Fitting a nanobody to a DUF3499 family protein

A surface that mixes aromatic rings and prolines with polar and basic groups poses a two-sided chemical problem. A binder has to cover the nonpolar patches closely, while compensating any polar group that it strips of water. The site considered here, on a DUF3499 family protein from Actinomycetota, was such a surface, built mostly from loops and strands.

The target sequence, possibly one domain of the full protein: MSRRCARPGCGQPADTTLSYDYAQRLVWLDDLHFDNSPANHDLCRRHADRTQPPKGWELRDRRSAAQAAVTLTFAS

The starting nanobody (VHH): EVQLQASGGGLVQAGGSLRLSCAASRSIAGDVLLGWYRQAPGKQRELVASIDFNGLVKYPDSVKGRFAISRDNAENTVYLQMNSLKPEDTAVYYCNTIDSRGRSFWGQGTQVTVSS

All structures and outcomes came from computer predictions, and none was measured. Residues were numbered sequentially along each chain, not by an antibody scheme. Each candidate carried one swap in a binding loop (CDR1, CDR2 or CDR3) and was compared with the template, meaning the best design so far. The first template was the starting nanobody, which could not be placed on the target with confidence.

Candidate 1. The binder received aspartate in place of Asn54, a CDR2 residue with no reliable contacts. With this swap, it was expected to bind about as tightly as before. Its placement stayed uncertain, so the new charge had no identifiable partner, and the template was kept.

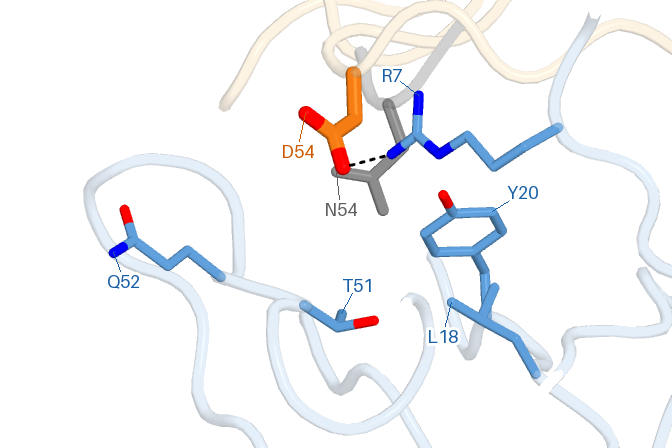
Aspartate (orange) in place of the binder's Asn54 (gray), with target residues Arg7, Leu18, Tyr20, Thr51 and Gln52 in blue. Only one of the repeated predictions is pictured each time, with dashes for its possible hydrogen bonds; the text counts only contacts that most of the models share.

Candidate 2. Alanine went in place of Leu33 in CDR1, whose partners were likewise unknown. All told, this variant was predicted to bind much like the template, which stayed. Trimming the nonpolar side chain brought no defined interface into view.

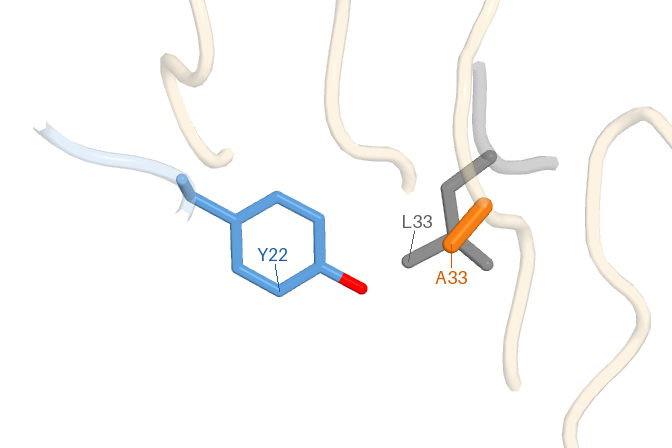
Alanine in place of Leu33, with the target's Tyr22.

Candidate 3. In CDR3, proline stood in place of Ile98, which had no assignable contacts. When it entered the template, predicted binding declined, and the swap was dropped. No dependable pose emerged to explain this, though proline may have restricted the backbone unfavorably.

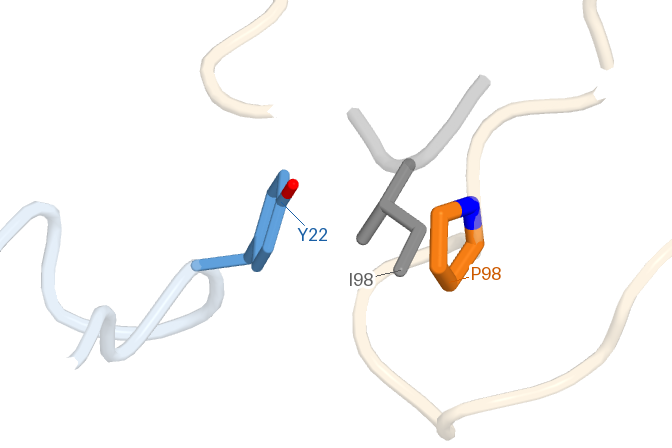
Proline in place of Ile98, with the target's Tyr22 and the old binder laid onto the new pose.

Candidate 4. This design had threonine in place of Asp31, a CDR1 residue without known partners. Against the template, the swap was predicted to leave binding essentially unchanged. Removing the negative charge did not settle the pose, and aspartate was retained.

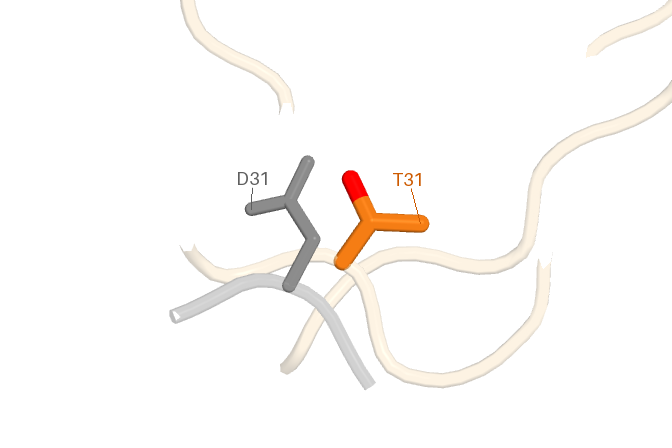
Threonine in place of Asp31, with no target residue close enough to draw.

Candidate 5. Tyrosine was put in place of Val32 in CDR1, where contacts were also undefined. Computationally, the binder carrying it bound less favorably than the template and was set aside. The larger side chain may have been hard to accommodate, but the pose was too uncertain to tell.

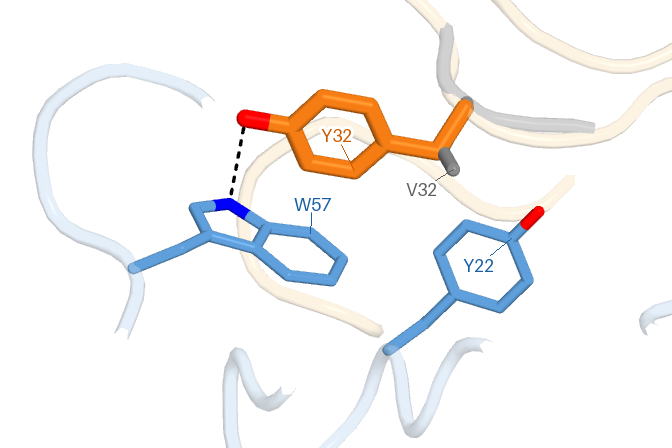
Tyrosine in place of Val32, with the target's Tyr22 and Trp57 and the old binder laid onto the new pose.

Candidate 6. CDR2 received aspartate in place of Gly55, which had no established contacts. With this swap, the binder was expected to hold the target about as tightly. It still lacked a clear placement, and glycine stayed.

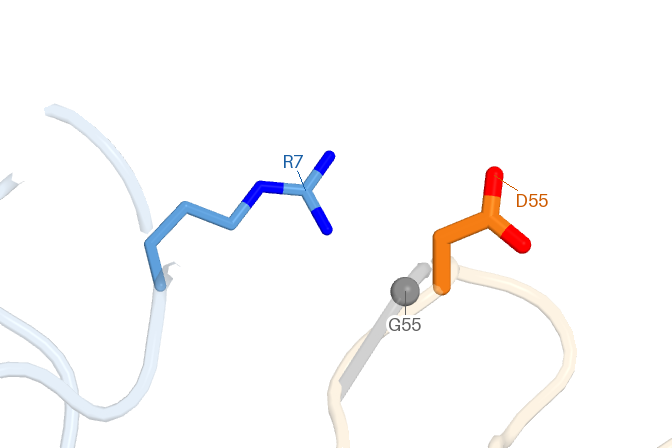
Aspartate in place of Gly55, with the target's Arg7.

Candidate 7. Tryptophan went in place of Asp52, another CDR2 residue with unresolved partners. Overall, the variant's predicted binding hardly differed from that of the template. A large aromatic ring did not by itself anchor the binder, and it was not carried forward.

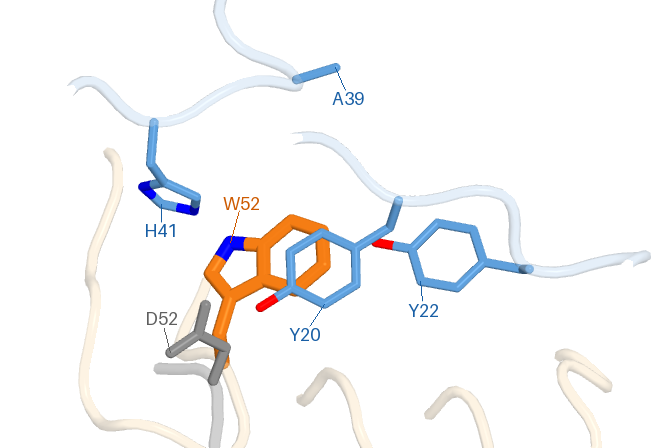
Tryptophan in place of Asp52, with the target's Tyr20, Tyr22, Ala39 and His41.

Candidate 8. Asparagine stood in place of the binder's Val32, whose contacts remained unknown. When it was introduced, modelled binding declined, again without a trustworthy pose. Valine was kept. Since a polar residue and a bulky one had both fared worse, the position seemed to prefer something compact and nonpolar.

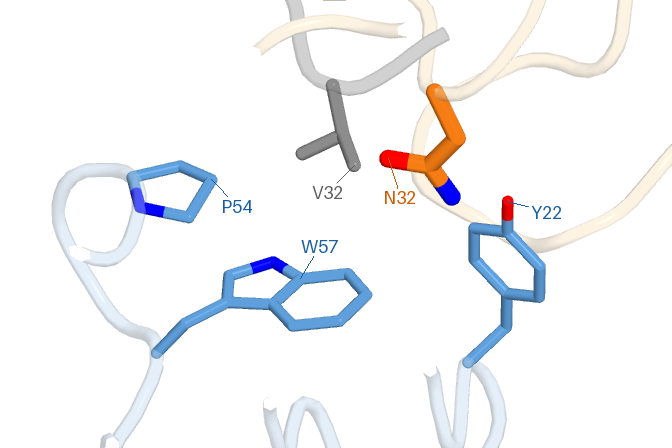
Asparagine in place of Val32, with the target's Tyr22, Pro54 and Trp57.

Candidate 9. CDR3 received alanine in place of Gly102, which had no assignable partners. Against the template, this swap was predicted to make a far better binder. The complex now took a defined pose, with Ala102 resting against the target's Tyr22. The added methyl group plausibly gave that ring a nonpolar partner, and alanine may also have steadied the loop, since it allows fewer backbone conformations than glycine. This design became the template.

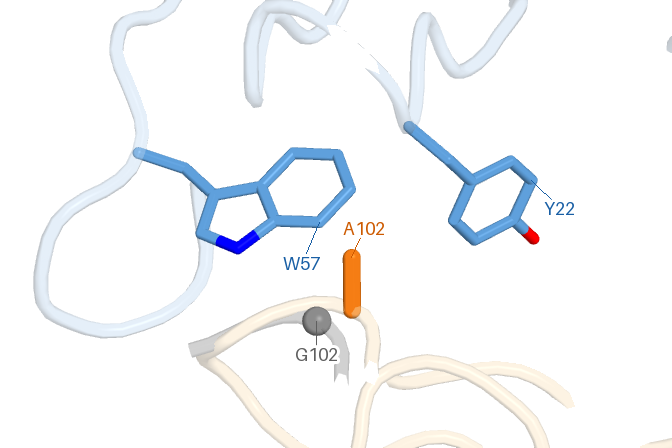
Alanine in place of Gly102, with the target's Tyr22 and Trp57.

Candidate 10. Aspartate went in place of Asn54 on the new template. The asparagine hydrogen-bonded to the target's Tyr20 and Gln52 backbone, while its own backbone bonded to target Arg7. Computationally, the variant bound far less favorably, and it was discarded. Asp54 kept the backbone bond and added a salt bridge to Arg7, but lost the other two hydrogen bonds. Elsewhere, binder Phe53 gained target Tyr20, binder Val32 left target Tyr22, and binder Lys58 lost its bond to the target's Pro38 backbone. An amide can donate hydrogen bonds whereas a carboxylate cannot, and the salt bridge apparently failed to repay that loss.

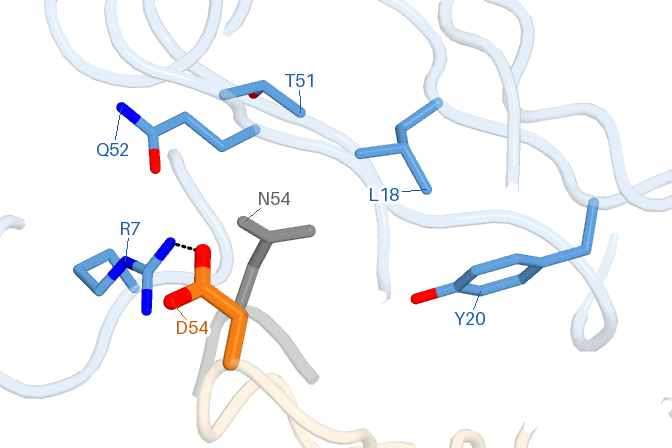
Aspartate in place of Asn54, with the target's Arg7, Leu18, Tyr20, Thr51 and Gln52.

Candidate 11. Alanine was put in place of Leu56, a CDR2 residue lying against the target's Ala6, Arg7, His41 and Leu43. With this swap, the binder was expected to bind more tightly. Ala56 touched only Ala6 and His41, but its neighbor Val57 gained a backbone-to-backbone hydrogen bond with target Ala6. Meanwhile, binder Asn54 lost its bond to target Tyr20, and binder Lys58 gave up its bond to target Pro38 and its contact with His41. The shorter side chain may have let the two backbones draw together, outweighing those losses. Ala56 joined Ala102 in the template.

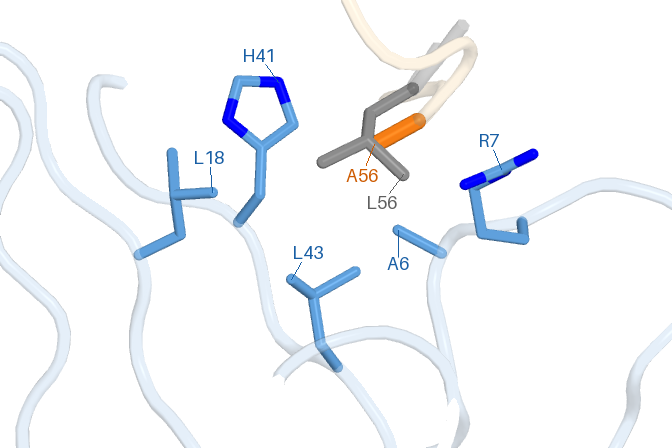
Alanine in place of Leu56, with the target's Ala6, Arg7, Leu18, His41 and Leu43.

Candidate 12. Glutamate stood in place of Arg103, a CDR3 residue with no persistent target contact. All told, this variant was predicted to bind far more weakly, so arginine stayed. Glu103 found no steady partner either. The binder's Phe53 shifted from target Gln52 to Tyr20, Val27 and Thr51, while its Val32 and Asn54 parted from target Tyr22 and Thr51, respectively. These contacts did not clearly explain the result, although the charge reversal may have been unwelcome at a site containing arginines and a lysine.

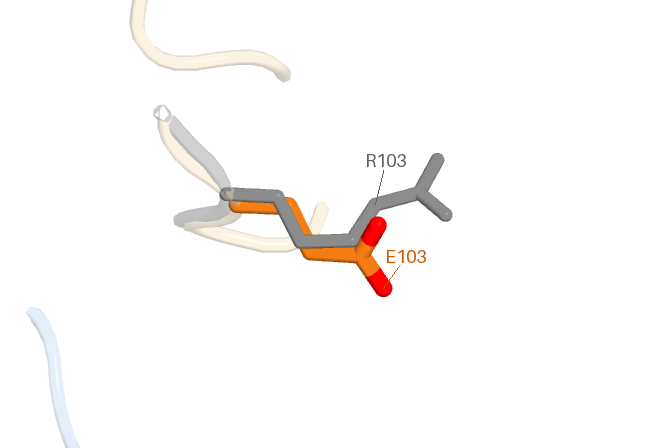
Glutamate in place of Arg103, with no target residue close enough to draw.

Candidate 13. The binder received aspartate in place of Asn54, which now touched target Thr51 while retaining its bonds to Arg7 and the Gln52 backbone. When the swap entered this template, predicted binding fell steeply, and the binder could no longer be placed reliably. Asparagine stayed, its neutral amide again the likely advantage. Candidate 1 had probably hidden this preference because there was no settled interface to disrupt.

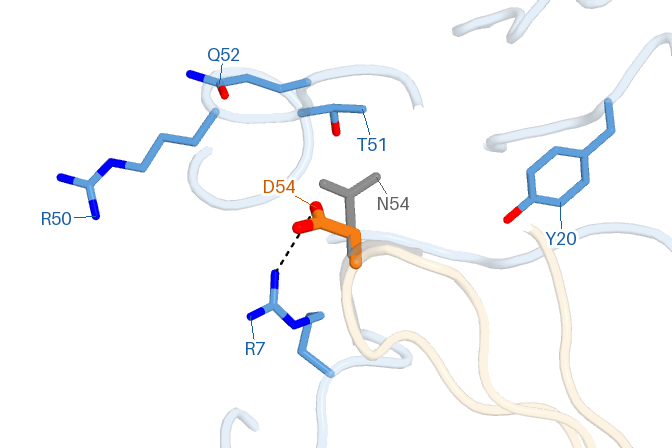
Aspartate in place of Asn54, with the target's Arg7, Tyr20, Arg50, Thr51 and Gln52.

Candidate 14. Aspartate went in place of the binder's Gly55, which only grazed the target's Ala6, Arg7 and Pro8. Against the template, the swap was predicted to leave a far poorer binder, and it was dropped. Asp55 lay against Arg7 without forming a salt bridge, and contacts elsewhere shifted as in candidate 12. The bound loop may have needed glycine's small size or backbone freedom, which would have mattered little in the unsettled candidate 6.

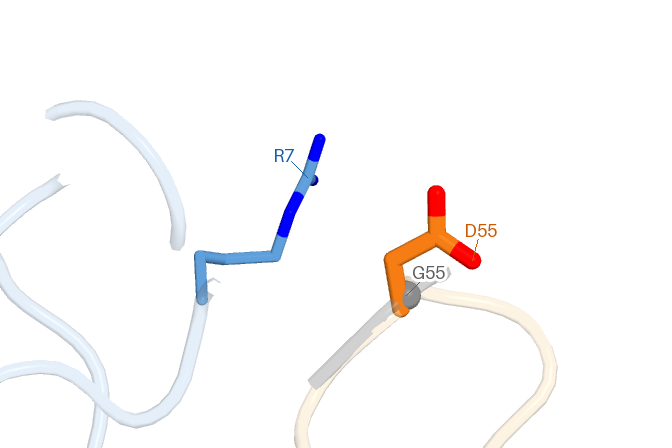
Aspartate in place of Gly55, with the target's Arg7.

Candidate 15. CDR2 received aspartate in place of Lys58, which hydrogen-bonded to the backbone of target Ser37 and Asn40 and leaned on Pro38. Computationally, this binder compared very unfavorably with the template, and its pose became uncertain. A short, acidic side chain presumably could not replace lysine's reach or its ability to donate hydrogen bonds to backbone carbonyls. Lysine was retained.

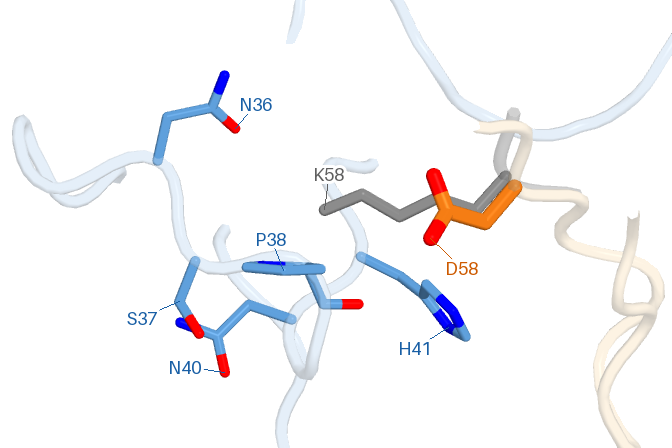
Aspartate in place of Lys58, with the target's Asn36, Ser37, Pro38, Asn40 and His41.

Candidate 16. Asparagine stood in place of the binder's Asp52, which hydrogen-bonded to target Tyr20 and lay against both Tyr20 and His41. With this swap, the binder was expected to bind more tightly. Asn52 kept the hydrogen bond and the His41 contact, while neighboring Phe53 left target Gln52 and gained Leu18, Tyr20 and Val27. Binder Val32 and Asn54 lost their packing against target Tyr22 and Thr51, respectively. Similar shifts had accompanied the poorer candidates 12 and 14, so they were not a sufficient explanation. More plausibly, a neutral amide cost less to bury than a carboxylate, and the Leu18 contact may have helped. Asn52 was carried into the template.

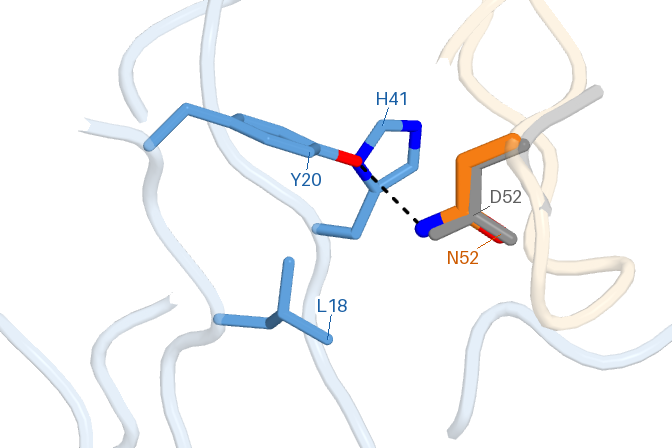
Asparagine in place of Asp52, with the target's Leu18, Tyr20 and His41.

Candidate 17. Tyrosine was put in place of the binder's Val32, now nestled among target Tyr20, Pro54 and Trp57. Overall, the variant was predicted to bind far more weakly, and no dependable pose remained. The ring probably overfilled a space that suited valine, consistent with both earlier swaps at this position. The template was kept.

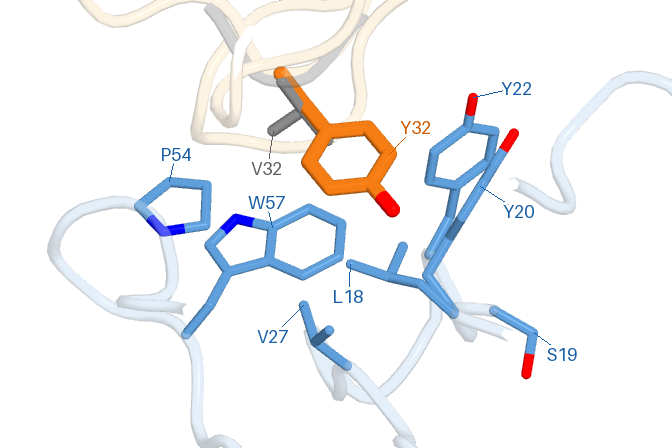
Tyrosine in place of Val32, with the target's Leu18, Ser19, Tyr20, Tyr22, Val27, Pro54 and Trp57.

The best design overall was candidate 16, which combined asparagine in place of Asp52, alanine in place of Leu56 and alanine in place of Gly102. It was predicted to bind far better than the starting nanobody, through a confidently modelled interface.

Its sequence: EVQLQASGGGLVQAGGSLRLSCAASRSIAGDVLLGWYRQAPGKQRELVASINFNGAVKYPDSVKGRFAISRDNAENTVYLQMNSLKPEDTAVYYCNTIDSRARSFWGQGTQVTVSS

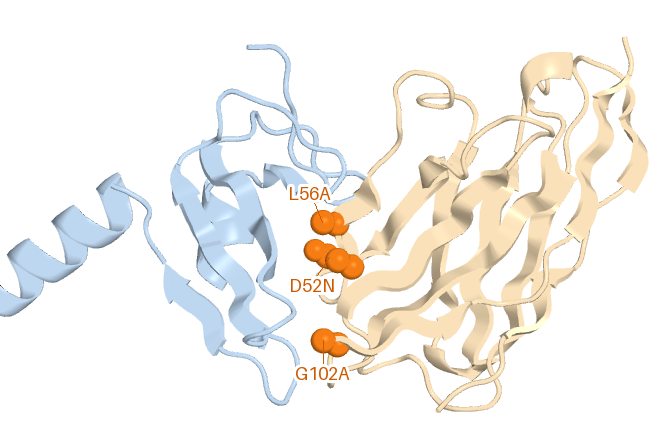
The whole final complex, with the target pale blue, the binder pale orange and the side chains that differ from the start as orange spheres.

For this target, the predictions favored an interface carried mainly by CDR2. At its center, the binder's aromatic Phe53 lay against target Leu18, Tyr20, Val27, Thr51, Pro53 and Pro54, although no swap tested it. Neutral amides were preferred on either side, with Asn52 bonding to target Tyr20, and Asn54 to target Thr51 and, through its backbone, Arg7. Small residues suited binder positions 55 and 56, beside the backbone bond between binder Val57 and target Ala6. Position 58 favored a long hydrogen-bond donor, lysine, which reached target Asn36 and the backbone of Ser37 and Asn40.

In the other loops, the predictions favored modest nonpolar side chains against the target's rings. Binder Val32 met Tyr20, Pro54 and Trp57, binder Ile98 and Ala102 met Tyr22, and the backbone of binder Ser100 added a bond to target Trp57. The predictions argued against tyrosine or asparagine at binder position 32, proline at 98 and glycine at 102. Once the pose was defined, they also strongly disfavored acidic residues at positions 54, 55, 58 and 103, even where a salt bridge to the target formed.